Mutations in a minibinder against a PilT domain-containing protein

The target is a PilT domain-containing protein from Desulfonatronospira.

Target sequence: MKDKTFLDTNIFVYAIDSSGREKAKSQKARKVINEYVANMNGVISTQVMQEFFVVATCKITKKLSVDQALEYMRCISVLEIVYPDENMVFAAARKVKKYQMSFWDAMIIQSAQVSGCYFLLSEDLQHGSEVGGVKIINPFA

Starting binder sequence: MDEILEEIEEILEELEEYANEKQYQYATSMAKFYGERPDATEEELEEFKENLVDFLELIAEAKK

Predicted starting complex, target first:
């Protein structure tokens, strides 16, 4: 049995980026997503979906249309989805104070914790660190 | 181009034997996303095909 693992937004952004700017990371991201779907132990949150939509349609070099972004979000919705509530917001705010991290990063970590994830895959957070029992791994390192 | 798409369909047919309902839904949806883009290149489709073969292998290994 594979440990539950939370997949941060940038993994999905790399997976759909067809500009060629980060081809190796795109290929790695697609492989990573496949592995967690094959093992049925990947987790995301609605925040990941929201951040993905904005980045994919507005910020990357070769942008998706809204319909393309919707299609991709339907694909990854086979993963377990965490729905942040008020208590998770308060807990994330306490993490900002305790760990000196951004609120949005604290929300991602909180979602990983409440869903029972042992690992969090993220490029942006410090590889090898641990917050609240969640071990952070950069899959692109 | 048509040959790559046919090969992808063949892989999806084989996946149907091994994949659970969610895994199969994922694979068919991904094939739609990557394969039905109006500007998909042959290189991009070949890369997706290889990725799909890798997924099939992961699923087949898990079925043991």
């Amino acid at each position: 049995m594979k440990d539950k693992t939370f997949l941060d937004t940038n993994i999905f952004v790399y997976a759909i980026d067809s500009s060629g700017r980060e081809k190796a990371k795109s290929q790695k991201a697609r492989k990573v997503i496949n592995e967690y779907v094959a093992n049925m132990n990947g987790v995301i949150s609605t925040q990941v979906m929201q951040e993905f939509f904005v980045v994919a349609t507005c910020k990357i070099t070769k942008k998706l249309s809204v319909d393309q972004a919707l299609e991709y979000m339907r694909c990854i919705s086979v993963l377990e989805i965490v729905y942040p509530d008020e208590n998770m917001v308060f807990a994330a705010a306490r993490k900002v104070k305790k760990y000196q991290m951004s609120f949005w990063d604290a929300m991602i970590i909180q979602s990983a914790q409440v869903s029972g994830c042992y690992f969090l895959l993220s490029e942006d957070l410090q590889h090898g660190s641990e917050v609240g029992g969640v071990k952070i791994i950069n899959p692109f390192a | 181009m048509d040959e790559i798409l046919e090969e992808i369909e063949e892989i999806l047919e084989e996946l149907e034997e091994y994949a659970n309902e969610k895994q199969y839904q994922y694979a068919t949806s991904m094939a739609k996303f990557y394969g039905e883009r109006p500007d998909a290149t042959e290189e991009e489709l070949e890369e997706f095909k290889e990725n799909l073969v890798d997924f099939l292998e992961l699923i087949a290994e898990a079925k043991k």

Every structure and every effect on binding described here comes from calculation, not from experiment.

What does F33Y+E47Q do to the starting binder, the first working design? Binder F33, on helix 2, nestles among target I16, L64, Q68, E71 and Y72, while E47, on helix 3, forms a salt bridge with target K23.

Predicted binding is about unchanged, and the mutations are not kept. Y33 retains target Q68, E71 and Y72, and Q47 only grazes target Q27. Another aromatic ring seems acceptable, and this salt bridge dispensable.

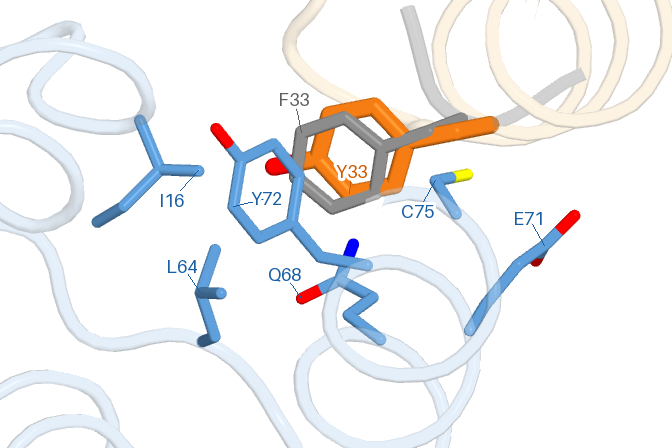
F33Y beside target I16, L64 and Y72, with the old side chain gray, the new one orange and target residues blue. The close-ups each come from a single predicted structure, whose polar contacts are dashed; the discussion ignores those that don't recur across predictions.

How does E43K+L58Y fare? Both sit on binder helix 3, where E43 pairs with target K23 and L58 rests against target N34, E35 and A38.

The design ranks about level and is set aside. K43 puts a positive charge near target K23, while Y58 touches target A38 and hydrogen-bonds to N39. The effects may be small or may cancel.

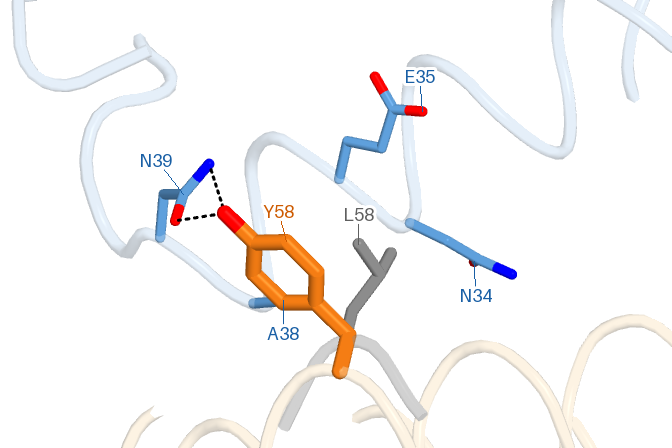
L58Y with target N34, E35, A38 and N39.

What follows from Y34S+E44K? Binder Y34, on helix 2, lies against target R30 and hydrogen-bonds to it and to the A15 backbone. Binder E44 only brushes target S18 and K62.

A large loss is predicted. The binder cannot be placed reliably, so there are no new contacts to interpret. Removing the tyrosine ring is a plausible cause, but the charge reversal could contribute.

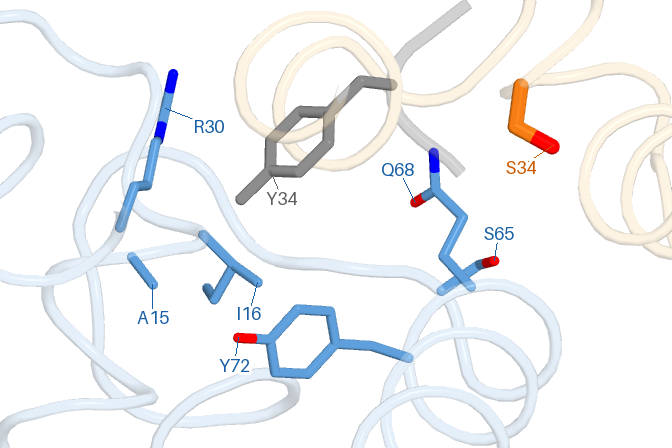
Y34S laid onto the working design's pose, near target A15, I16 and R30.

Where does F33T+E47R rank? It replaces the binder ring lying between target I16, L64 and Y72, and the glutamate paired with target K23.

It ranks lower. T33 reaches only target Y72, and R47 brings a like charge close to target K23. Lost packing and repulsion may both matter.

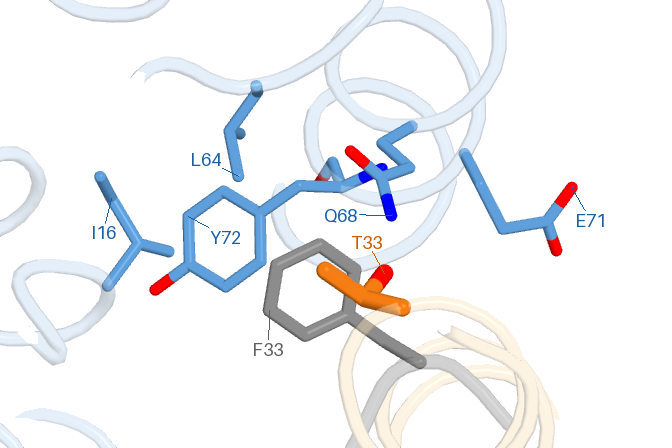
F33T among target I16, L64, Q68, E71 and Y72.

What is the effect of Y26L+E44A? Binder Y26, on helix 2, covers target I33, V37 and V78 and hydrogen-bonds to N34, whereas binder E44 is peripheral.

The calculation strongly disfavors the pair. L26 keeps target V37 and V78 but loses I33 and N34, and A44 makes no lasting contact. Since E44 touched so little, incomplete coverage of this hydrophobic patch is the likelier cause.

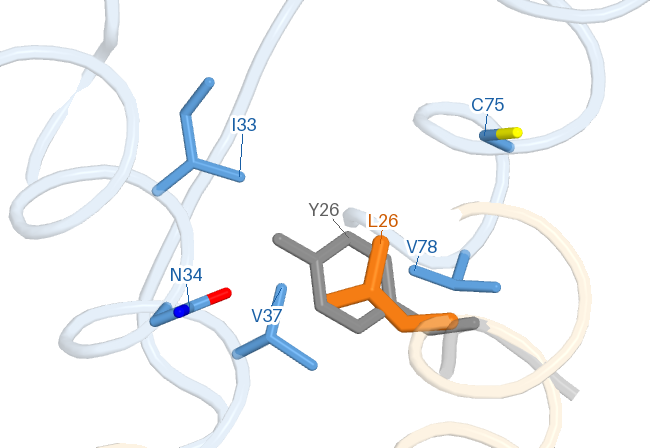
Y26L with target I33, N34, V37 and V78.

And Y26N+R37K? The same binder tyrosine changes along with R37, a loop residue that skims target I16, S18 and Q68.

This design is expected to reduce affinity greatly. N26 touches target V37 and V78 and hydrogen-bonds to the C75 backbone, but misses I33 and N34. Binder K37 stays marginal. A new polar bond apparently cannot replace the ring.

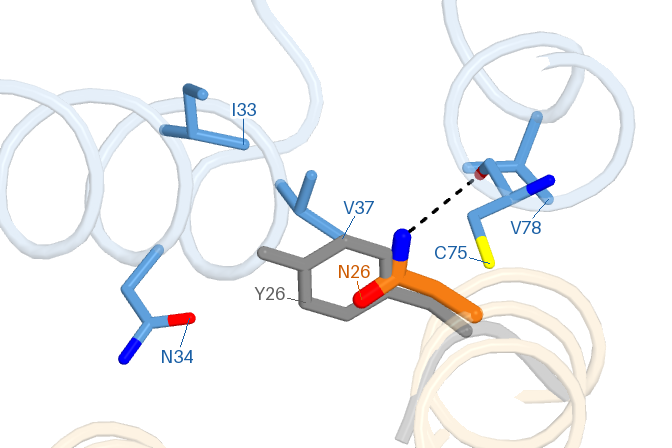
Y26N near target I33, V37, C75 and V78.

How does Q23N+F33L compare? Binder Q23, on helix 2, hydrogen-bonds to the backbone of target A38, and binder F33 fills the site around target I16 and Y72.

It ranks far lower. The shorter N23 loses that bond, and L33 keeps only target Q68 and Y72. Both side chains may lack the necessary reach.

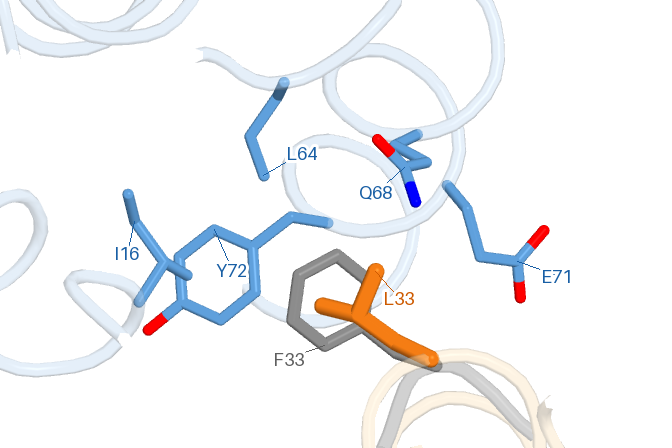
F33L with target I16, L64, Q68, E71 and Y72.

What happens with K32H+R37Q? Binder K32, on helix 2, leans on target E71, while binder R37 has only glancing contacts.

The calculation shows no clear preference, so the working design stays. H32 hydrogen-bonds to target E71, and Q37 to target Q68. Such bonds may add little because they replace bonds to water.

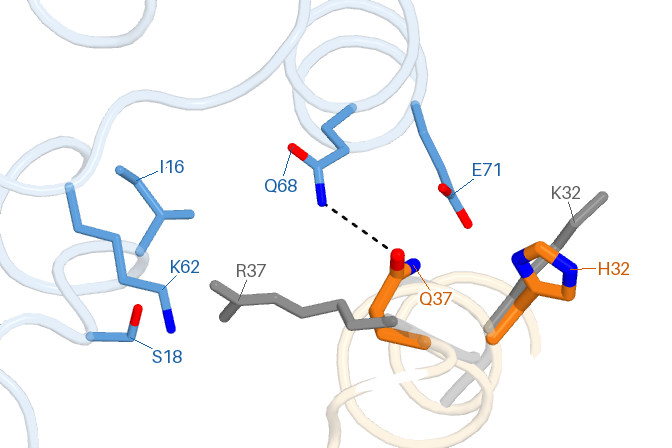
R37Q and K32H near target S18, Q68 and E71.

What does F33L+E44D bring? Leucine again replaces the binder ring beside target I16 and L64, now with a conservative change at the lightly engaged binder E44.

The result is a predicted loss. L33 again meets only target Q68 and Y72, and D44 has no stable partner. The recurrence suggests that leucine underfills this site.

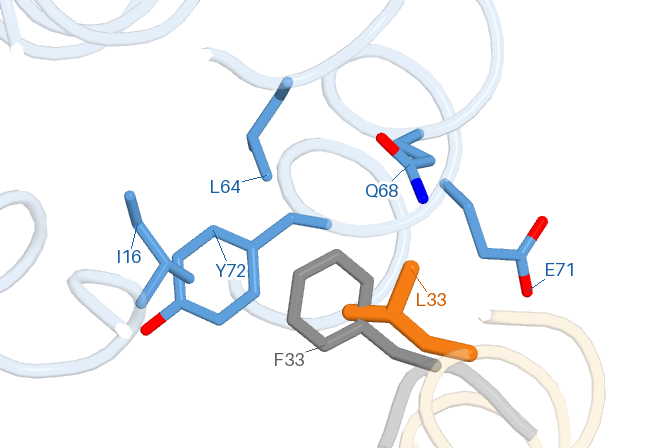
F33L beside target I16, L64, Q68 and Y72.

How is Y34D+F55N judged? Binder Y34 engages target A15 and R30, and F55, on helix 3, lies across target N34, V37 and A38.

It is disfavored by the calculation. D34 forms a salt bridge with target R30, while N55 retains only target N34. The charge pair seems not to repay the loss of two rings, whose separate shares are unknown.

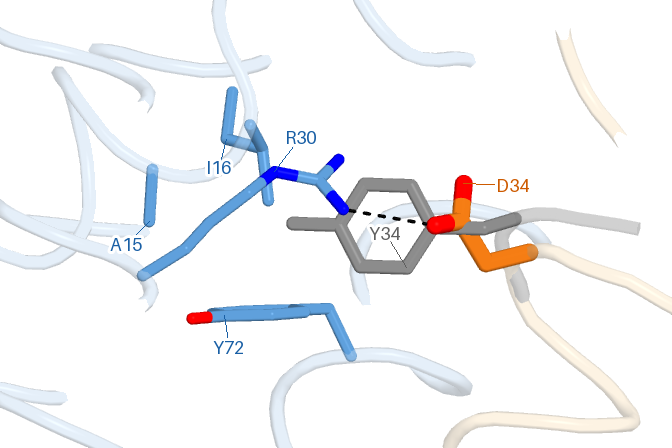
Y34D with target A15, I16, R30 and Y72.

What comes of S29R+L58M? Binder S29, on helix 2, touches target C75, and binder L58 contacts target N34, E35 and A38.

The pair is expected to enhance affinity and enters the working design. R29 keeps target C75, lies along R74 and hydrogen-bonds to its backbone, while M58 holds target E35 and A38. Arginine's reach may help, though neither mutation is tested alone. Binder Y34 loses some contacts and E47 its bridge to target K23, evidently at a tolerable cost.

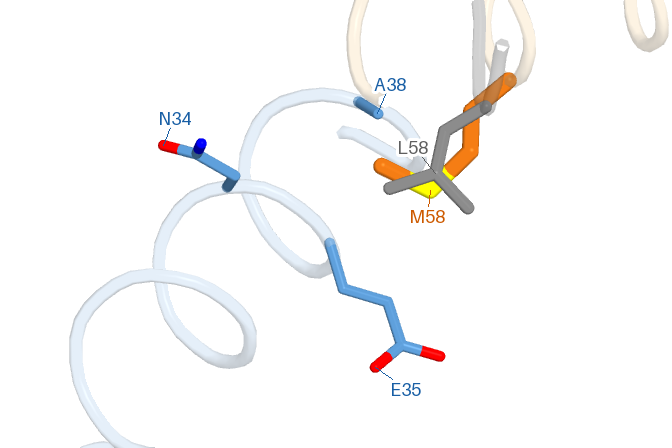
L58M beside target N34, E35 and A38.

Where does F33W+A40I place against this new working design? Binder F33 now touches target I16, Q68, E71 and Y72, and A40, in the binder loop, has no persistent contact.

It ranks higher, and both mutations are carried forward. W33 contacts target I16, L64, E71 and Y72 and hydrogen-bonds to the Q68 backbone. I40 remains unengaged, so tryptophan's larger ring and NH donor offer a likely explanation, though an indirect effect of I40 is not excluded.

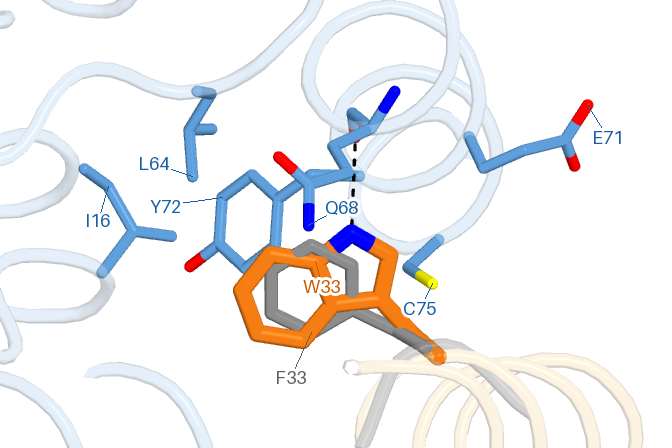
F33W among target I16, L64, Q68, E71 and Y72.

What about K22V+D39Y? Binder K22, on helix 2, rests on target M40 and V78, and loop residue D39 forms a salt bridge with target K62.

The predicted loss is large, and no trustworthy bound arrangement emerges. Shortening the lysine, removing the charge pair, or both could be responsible.

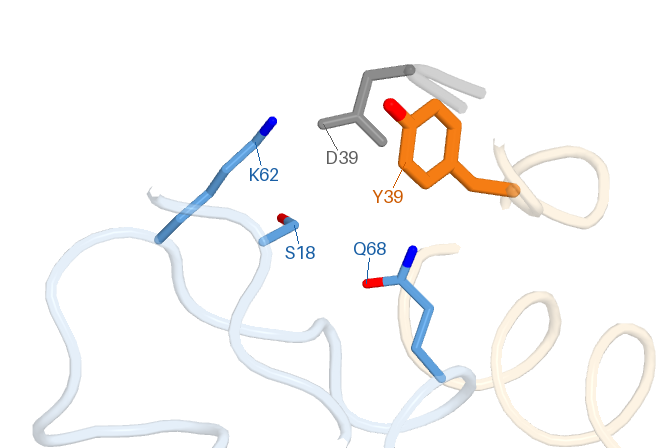
D39Y laid onto the working design's pose, near target S18, K62 and Q68.

How does R29E+M58K turn out? Binder R29 bonds to the backbone of target R74, and binder M58 touches target E35 and A38.

Predicted affinity hardly moves, and the working design stands. E29 scarcely reaches target C75, and K58 keeps only target A38. Binder Q25 gains a contact with target V78, but the contacts do not clearly explain this tolerance. Neither R29 nor M58 appears essential.

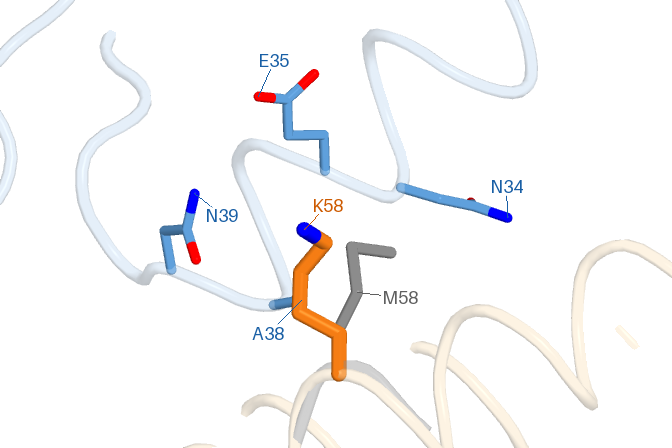
M58K with target N34, E35, A38 and N39.

What does R29I+R37E do? Binder R29 engages target R74 and C75, while binder R37 now sits near the like-charged target K62.

The design ranks much lower. I29 lies against target E71, R74 and C75, E37 has no steady contact, and binder W33 loses its bond to target Q68. That bond may matter, as may placing another acid near binder D39. Losing R29 alone is a poor explanation, since glutamate there was tolerated.

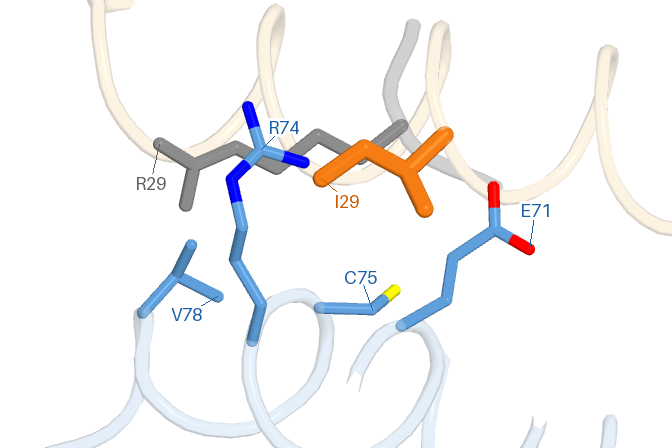
R29I beside target E71, R74, C75 and V78.

What is expected of Y26F+D39E? Binder Y26 covers target I33, N34, V37 and V78 and hydrogen-bonds to N34, and binder D39 pairs with target K62.

The calculation rates it about equal, and it is not adopted. F26 keeps all four packing partners without the hydrogen bond. E39 loses the salt bridge, while binder R37 leaves target K62 and bonds to S18, perhaps compensating.

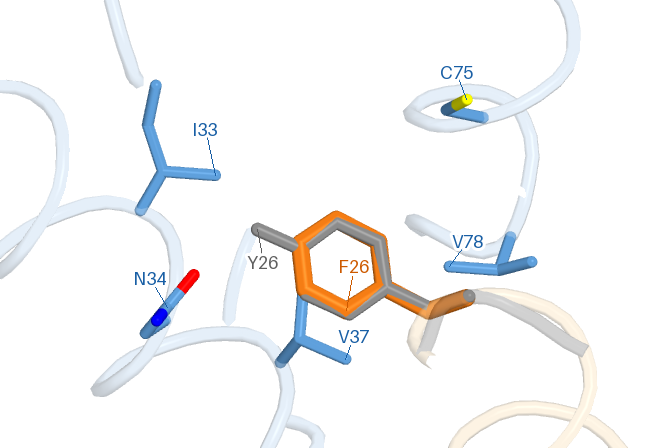
Y26F with target I33, N34, V37 and V78.

How does Y26F+I59V rank? The binder tyrosine bonded to target N34 changes together with I59, on helix 3, which touches target A38.

It ranks alongside the working design, which is retained. F26 preserves the ring's packing and V59 still meets target A38. Set beside leucine and asparagine, this suggests that position 26 depends on its ring more than its hydroxyl.

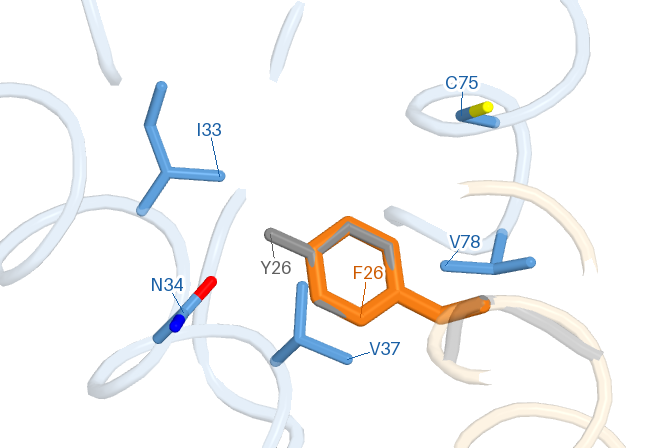
Y26F near target I33, N34, V37, C75 and V78.

The best design overall carries S29R+F33W+A40I+L58M and ranks above the start, with a confidently predicted interface.

Final sequence: MDEILEEIEEILEELEEYANEKQYQYATRMAKWYGERPDITEEELEEFKENLVDFLEMIAEAKK

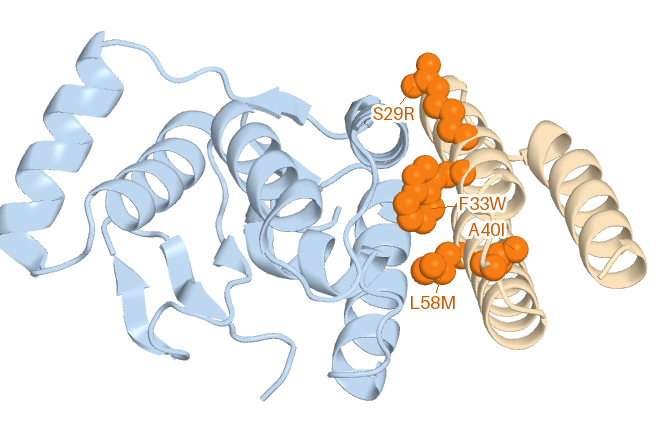
The final complex, with the target pale blue, the binder pale orange and side chains that differ from the start as orange spheres.

The predictions favor a binder anchored by aromatic residues on helix 2. Position 26 suits tyrosine or phenylalanine over target I33, V37 and V78. Position 33 suits a large ring against target I16, L64 and Y72, with tryptophan in the best design. Binder Y34 also seems worth keeping, as do F55, Q23 and K22 on thinner evidence, all of it from paired mutations.

Binder positions 29 and 58 accept several side chains, and individual salt bridges often appear expendable. The calculations argue against R29I+R37E and, most consistently, against trading the interface rings for smaller aliphatic or polar residues, even when these add a hydrogen bond or charge pair.